# A nanobody against a bacterial DUF2493 domain-containing protein

The starting design was a nanobody (VHH) set against a bacterial DUF2493 domain-containing protein.

Target sequence: MSGEQELYWKRNSTKSEGLTIAVVGPRTIKGRNAVLGLLERVNRHKSIAALVHGGTPGPELFAAQWAAEKGLRVACCAADWVTHQELGAVERNRRMIEHYQPDGVIVFSGAVFGDDLAARAGAAKIPVMRPALPQGA

Starting nanobody: QVQLQESGGGLVQAGGSLRLSCAASGNYSRINAMGWYRQAPGKEREFVAGILDTDTFYADSVKGRFTISRDNAKNTVYLQMNSLKPEDTAVYYCAAVEEKPRKFYWGQGTQVTVSS

Backbone model:
């Protein structure tokens, strides 16, 4: 993740424009319709202005594509070390909460150290959703 | 640029203990995450334990037997390994994450051999 992307995010994020939602999930090709359906329901309940994801193929990229197609702000808060996912994931989780300050976090089952992100969000009093991915969609 | 130096490896009988140390040196601003990976012959390198700020993390295979800690004044991380098993035999690598710039570093490795 580049410092220019983080600076752009801070300059252009405001609480009055709608929700900033962070999404993490497993590496998979499955579940696109479930991910999009959930995001549509959240967006109907309260407008989403920005999406933060970790860059993992699957729910995170499905969500990023959905947000881009709607013209929302999208940021990738990736672990920089794909082959060292454990230290990278926990370091990324801290940045996701501290730097991007989401209004809500969605943790799909199977996300690497997803329980750690949920715990950090809880400590920061940020609402967490923990959906499962359906097997076929 | 960070250099990591592991020490404390060696030969130990099953049920015994070892304490690994990893000291960070070089020209760097801040190291905020450190940890240990291991690689047994013919296997992939696997995560063992990590520490980020005050939070500690462990692979399931070592929970309850290994304890990670660090001395921030010395930029040194420790791995206390108790109740060692032959399956713990591996080269243990220290790893570190520098905050600015964000970079990942490996140590040279230290051999741990657990005999039955």
């Amino acid at each position: 993740m580049s410092g220019e992307q983080e600076l752009y995010w801070k300059r252009n994020s405001t609480k009055s424009e709608g929700l900033t939602i962070a999404v993490v999930g497993p590496r998979t090709i499955k579940g696109r319709n479930a991910v999009l359906g959930l995001l549509e329901r959240v967006n109907r309940h309260k407008s989403i202005a920005a999406l933060v994801h970790g860059g993992t193929p699957g729910p995170e990229l499905f969500a990023a594509q959905w947000a881009a197609e709607k013209g929302l702000r999208v940021a990738c808060c990736a672990a920089d070390w794909v082959t060292h996912q454990e230290l990278g994931a926990v370091e990324r989780n801290r940045r996701m909460i501290e730097h991007y300050q989401p209004d809500g976090v969605i943790v799909f089952s199977g996300a690497v150290f997803g329980d750690d992100l949920a715990a950090r969000a809880g400590a920061a009093k940020i609402p967490v959703m923990r959906p499962a991915l359906p097997q076929g969609a | 640029q960070v250099q990591l130096q592991e020490s404390g490896g060696g030969l130990v009988q099953a049920g015994g203990s070892l304490r690994l140390s990893c000291a960070a040196s070089g020209n760097y601003s801040r190291i905020n995450a450190m940890g240990w990976y291991r690689q047994a012959p013919g296997k992939e390198r696997e995560f063992v334990a990590g520490i980020l700020d005050t939070d500690t993390f462990y692979a399931d295979s070592v929970k309850g037997r290994f304890t990670i800690s660090r001395d921030n004044a010395k930029n040194t991380v420790y791995l206390q390994m108790n109740s060692l098993k032959p399956e713990d035999t591996a080269v243990y690598y220290c790893a570190a994450v520098e905050e600015k710039p964000r970079k990942f570093y490996w140590g040279q490795g230290t051999q741990v051999t657990v005999s039955s």

All structures were computed, and each swap's effect was inferred from the predicted interface rather than measured. Residues are numbered sequentially along each chain, not by an antibody scheme.

The nanobody lay across a target helix and the loop preceding it. Its framework residues Tyr37, Phe47 and Trp106 together covered target His84, Glu86 and Leu87. In CDR2, Leu52 and Phe57 met target Val90, while Asp53 and Asp55 formed salt bridges with target Arg94 and Arg120, respectively. In CDR3, Val97 and Phe104 rested against target Trp81, and Arg102 paired with target Asp80. Each step began from the best design so far, called the parent.

## 1. Glu99→Arg

The CDR3 swap Glu99→Arg lowered predicted affinity. The glutamate had made no consistent target contact, and the charge-reversed variant could not be placed reliably, so the contacts offered no explanation. The parent was kept.

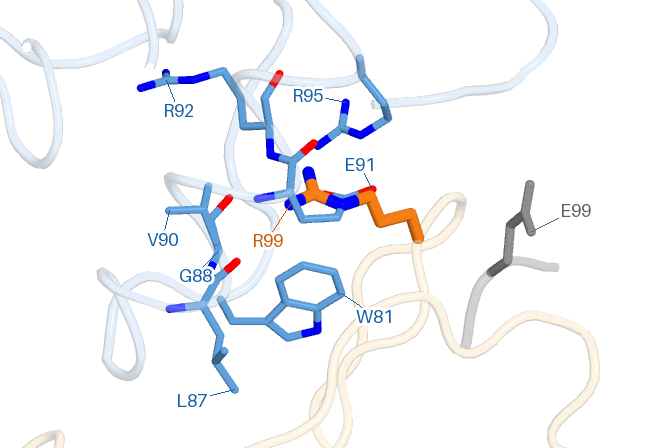
Glu99→Arg overlaid on the parent's pose, with the old side chain gray, the new one orange, and target residues including Trp81, Glu91 and Arg95 blue. Here and below, any dashes link polar atoms that lie close in one sampled model; a bond that most other predictions lack is treated as absent in the text.

## 2. Gly35→Glu

Gly35→Glu, in CDR1, was predicted to be deleterious and was dropped. The glycine had just grazed target Leu87, and the variant's position was uncertain. There may have been little room for a side chain, particularly an acidic one near target Glu86.

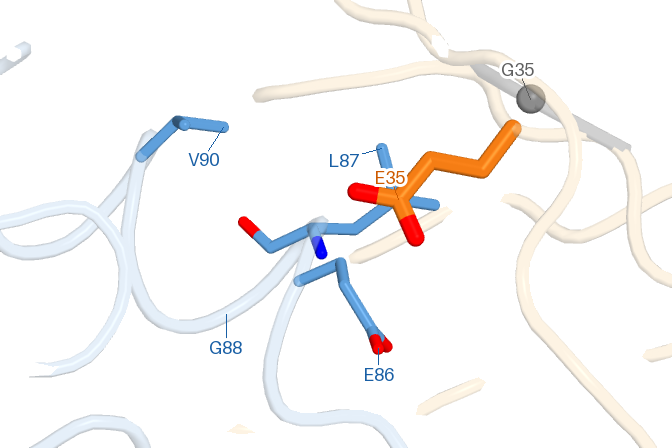
Gly35→Glu overlaid on the parent's pose, beside target Glu86 and Leu87.

## 3. Leu52→Asn and Arg102→His

With Leu52→Asn and Arg102→His, the nanobody was expected to be a weaker binder, and neither swap was kept. The leucine had lain against target Val90 and Arg94, and the arginine had bridged to target Asp80. No dependable arrangement emerged; lost nonpolar surface, lost charge or both could have been responsible.

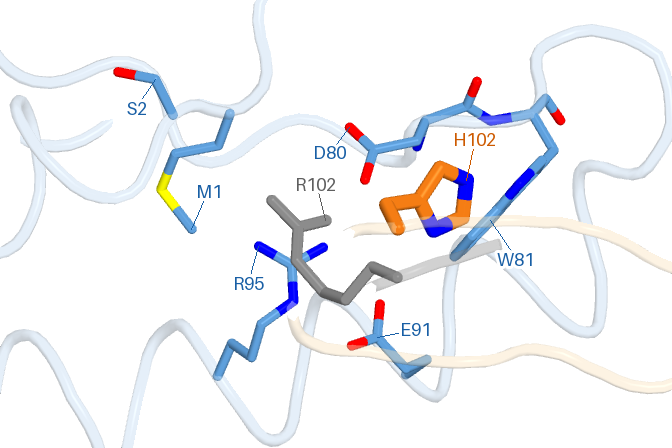
Arg102→His overlaid on the parent's pose, near target Asp80, Trp81 and Arg95.

## 4. Phe57→Leu

Phe57→Leu was expected to reduce affinity, so the parent stayed. The ring had spanned target Val90, Phe113 and Asp116, whereas the variant had no well-defined placement. A smaller aliphatic group probably covered this patch less well.

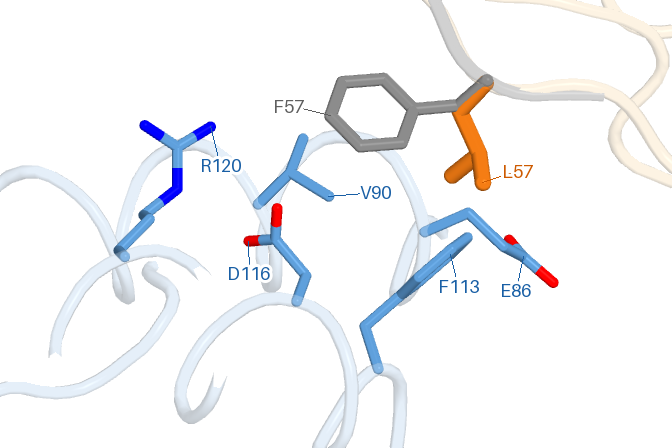
Phe57→Leu overlaid on the parent's pose, facing target Val90, Phe113 and Asp116.

## 5. Val97→Leu

Val97→Leu raised predicted affinity and gave a new parent. Valine had touched target Trp81, while the longer leucine reached target Glu91. The binder's Leu52 also gained contact with that glutamate, and its Phe57 exchanged target Asp116 for Leu87. The extra carbon appeared to seat the nanobody better against the helix.

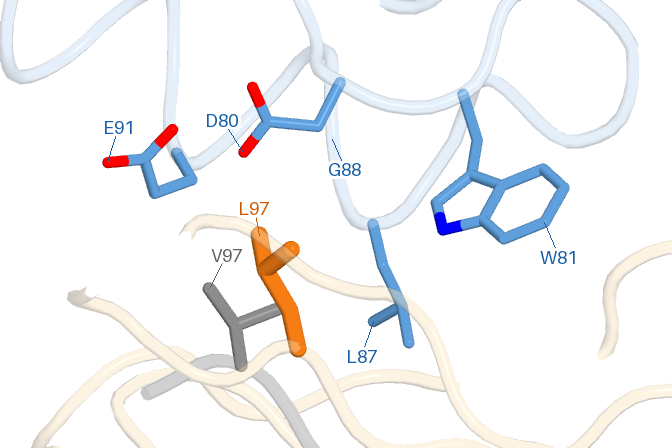
Val97→Leu among target Trp81, Leu87 and Glu91.

## 6. Asn32→Gly and Ala33→Glu

Together, the CDR1 swaps Asn32→Gly and Ala33→Glu were predicted to destabilize the complex greatly and were discarded. The asparagine had brushed target Glu91 and Arg94, and the alanine target Leu87. The variant could not be positioned with confidence. Added flexibility or a charge beside the target leucine may have contributed, but the two were not separated.

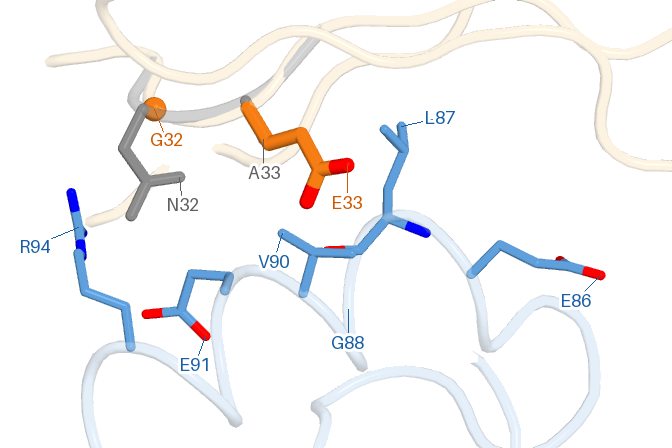
Asn32→Gly and Ala33→Glu overlaid on the parent's pose, near target Leu87, Glu91 and Arg94.

## 7. Phe57→Met

Predicted affinity was far lower after Phe57→Met, and phenylalanine was retained. Its ring had been lying against target Leu87, Val90 and Phe113; methionine left the binding geometry unresolved. Alongside step 4, this suggested that the patch needed a broad, flat ring as well as hydrophobicity.

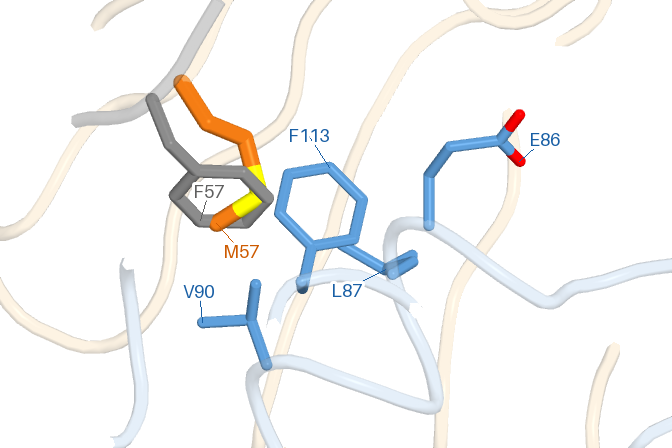
Phe57→Met with target Leu87, Val90 and Phe113.

## 8. Gly35→Asn

Gly35→Asn was expected to reduce affinity sharply and was set aside. Glycine's light touch on target Leu87 again gave way to an uncertain placement. Since asparagine is neutral, crowding fitted both swaps at this position better than charge alone did.

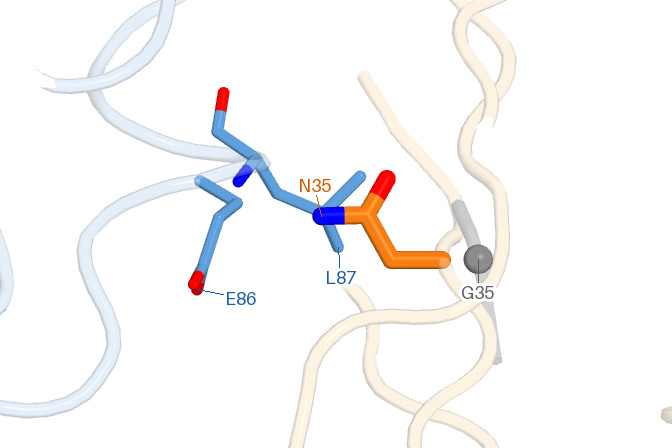
Gly35→Asn overlaid on the parent's pose, beside target Glu86 and Leu87.

## 9. Leu52→Lys

Leu52→Lys was predicted to be strongly deleterious, leaving the parent unchanged. Leucine had nestled against target Val90, Glu91 and Arg94. No reliable complex emerged with lysine, which removed a branched nonpolar group and may have brought positive charge too near the target arginine.

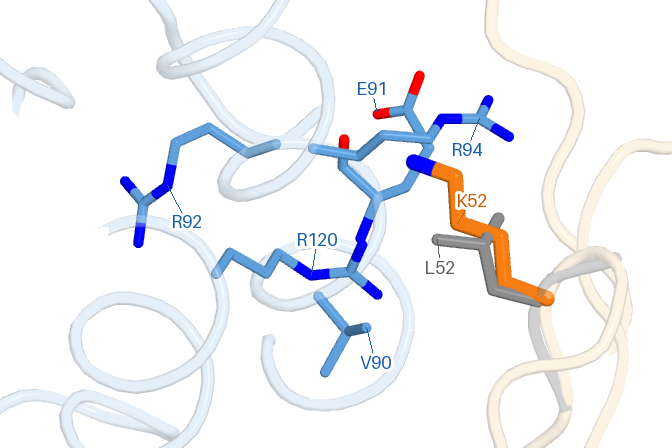
Leu52→Lys overlaid on the parent's pose, facing target Val90, Glu91 and Arg94.

## 10. Leu52→Tyr and Leu97→Tyr

The variant carrying Leu52→Tyr and Leu97→Tyr was expected to be a much weaker binder and was not kept. Both leucines had contacted target Glu91, but the tyrosines' contacts could not be established. Either ring might have been too bulky to fit against the helix.

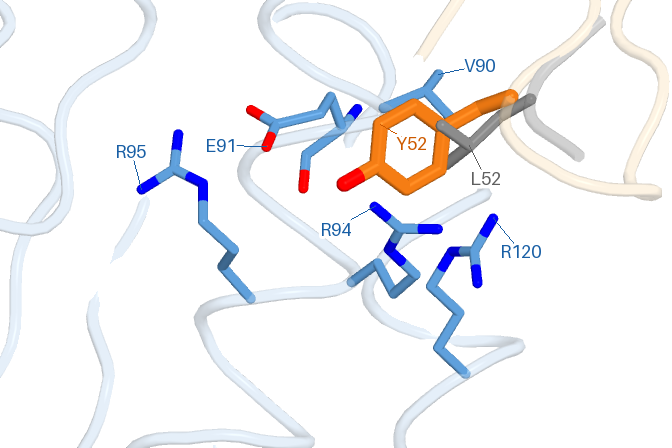
Leu52→Tyr overlaid on the parent's pose, near target Val90, Glu91 and Arg94.

## 11. Asn32→Lys and Gly35→Leu

Asn32→Lys with Gly35→Leu gave far lower predicted affinity, and the parent stood. Both original residues had only skimmed the target helix, and the variant had no clear binding mode. Crowding at binder position 35 was again plausible, although the lysine could also have mattered.

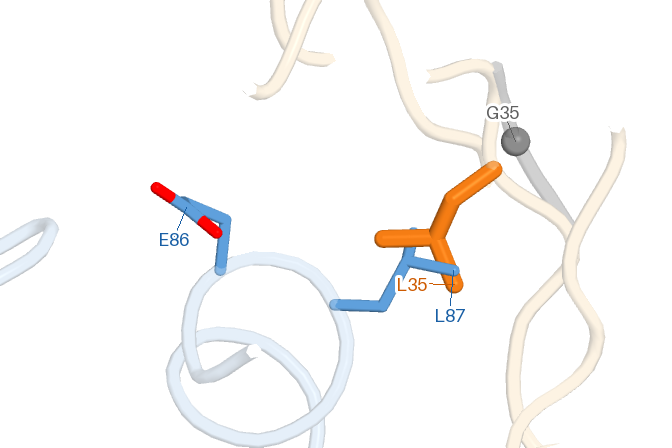
Gly35→Leu overlaid on the parent's pose, beside target Glu86 and Leu87.

## 12. Leu97→Phe

Leu97→Phe was predicted to destabilize the complex severely, so leucine remained. It had fitted against target Glu91, whereas phenylalanine yielded no trustworthy arrangement. The site seemed to accommodate a branched aliphatic chain better than a rigid ring, consistent with step 10.

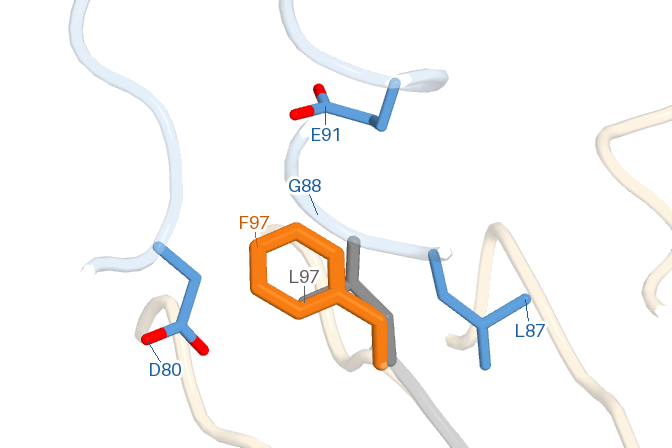
Leu97→Phe among target Leu87, Gly88 and Glu91.

## 13. Ala33→Val and Glu99→Arg

The pairing of Ala33→Val and Glu99→Arg was expected to enhance affinity, and both were carried forward. Valine packed against target Leu87, which alanine had scarcely reached. Unlike the glutamate, the arginine engaged the target, bridging to Asp80 and lying against Arg95 despite their like charges.

Elsewhere, the binder's Tyr37 gained a hydrogen bond to the backbone of target His84, and its Arg30 no longer sat near the like charge of target Arg94. Its Leu97 and Arg102 lost contact with target Glu91 and Arg95, respectively. Glu99→Arg alone had been predicted to be deleterious in step 1, but in a different parent, so neither swap could be given sole credit.

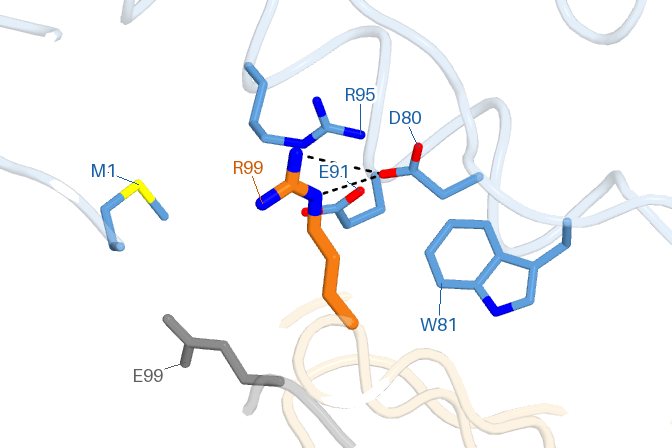
Glu99→Arg with the previous binder overlaid on the new pose, near target Asp80, Glu91 and Arg95.

## 14. Arg102→His

Arg102→His lowered predicted affinity greatly and was rejected. Histidine still touched target Asp80 but lost the salt bridge and the contact with target Trp81; the binder's Leu52 also parted from target Glu91. Shorter and mostly uncharged, histidine was probably a poor partner for the aspartate.

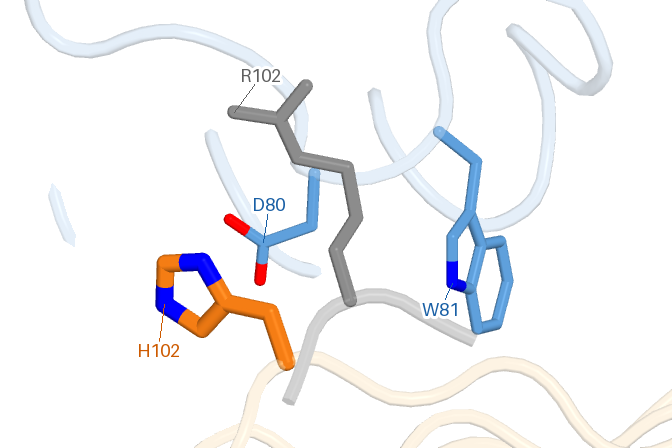
Arg102→His beside target Asp80 and Trp81.

## 15. Phe104→Ala

Phe104→Ala, in CDR3, was predicted to stabilize the complex and entered the parent. The ring had rested on target Trp81, whereas alanine met target His84, as the binder's Leu97 now did too. The backbones of binder Glu98 and Lys103 gained hydrogen bonds to target Trp81, although binder Tyr37 lost its bond to target His84. Removing the ring apparently let the CDR3 main chain approach the target loop.

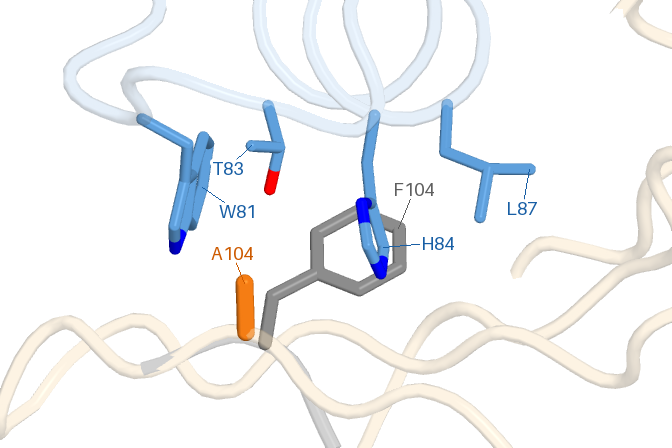
Phe104→Ala with target Trp81, His84 and Leu87.

## 16. Val33→Leu and Leu97→Ile

Val33→Leu combined with Leu97→Ile was expected to make a much weaker binder, and neither was retained. The new leucine kept target Leu87 and added Glu91, while isoleucine preserved contact with target Trp81, His84 and Leu87. Binder Arg102 gained contact with target Trp81, but binder Glu98 lost its backbone hydrogen bond to that residue. That loss may have mattered, though the contacts did not fully explain so large a decline.

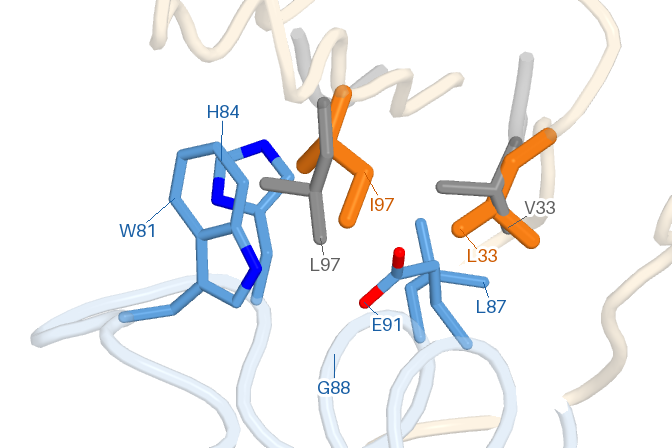
Val33→Leu and Leu97→Ile among target Trp81, His84, Leu87 and Glu91.

## The resulting design and what the target wanted

The best design came from step 15 and carried Ala33→Val, Val97→Leu, Glu99→Arg and Phe104→Ala. Its predicted affinity was far higher than the starting design's, and its interface was modelled with confidence.

Final nanobody: QVQLQESGGGLVQAGGSLRLSCAASGNYSRINVMGWYRQAPGKEREFVAGILDTDTFYADSVKGRFTISRDNAKNTVYLQMNSLKPEDTAVYYCAALERKPRKAYWGQGTQVTVSS

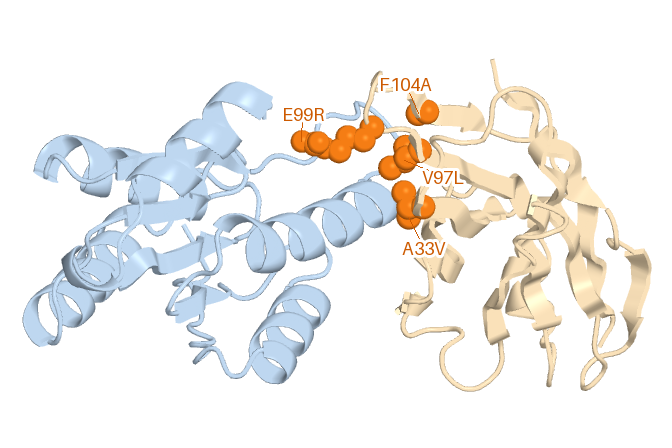
The final complex, with the target pale blue, the binder pale orange and side chains that differ from the start as orange spheres.

Over target Leu87, Val90 and Phe113, the predictions favored closely fitted nonpolar groups on the binder: an aromatic ring at 57, leucines at 52 and 97, and valine at 33, the last adopted only together with Arg99. The framework's Tyr37, Phe47 and Trp106, never varied, extended this surface across target His84 and Glu86.

Complementary charges surrounded that patch. Binder Arg102 paired with target Asp80, and binder Arg99 ended up bridging to target Glu6 and Glu91. The binder's untested Asp53 and Asp55 held target Arg94 and Arg120.

At the target loop, the predictions favored a small residue at binder position 104, with the CDR3 backbone hydrogen-bonding to target Trp81 and His84. In the binder, they disfavored every replacement tried for Gly35, lysine at 52, loss of the ring at 57, an aromatic ring at 97 and histidine in place of Arg102.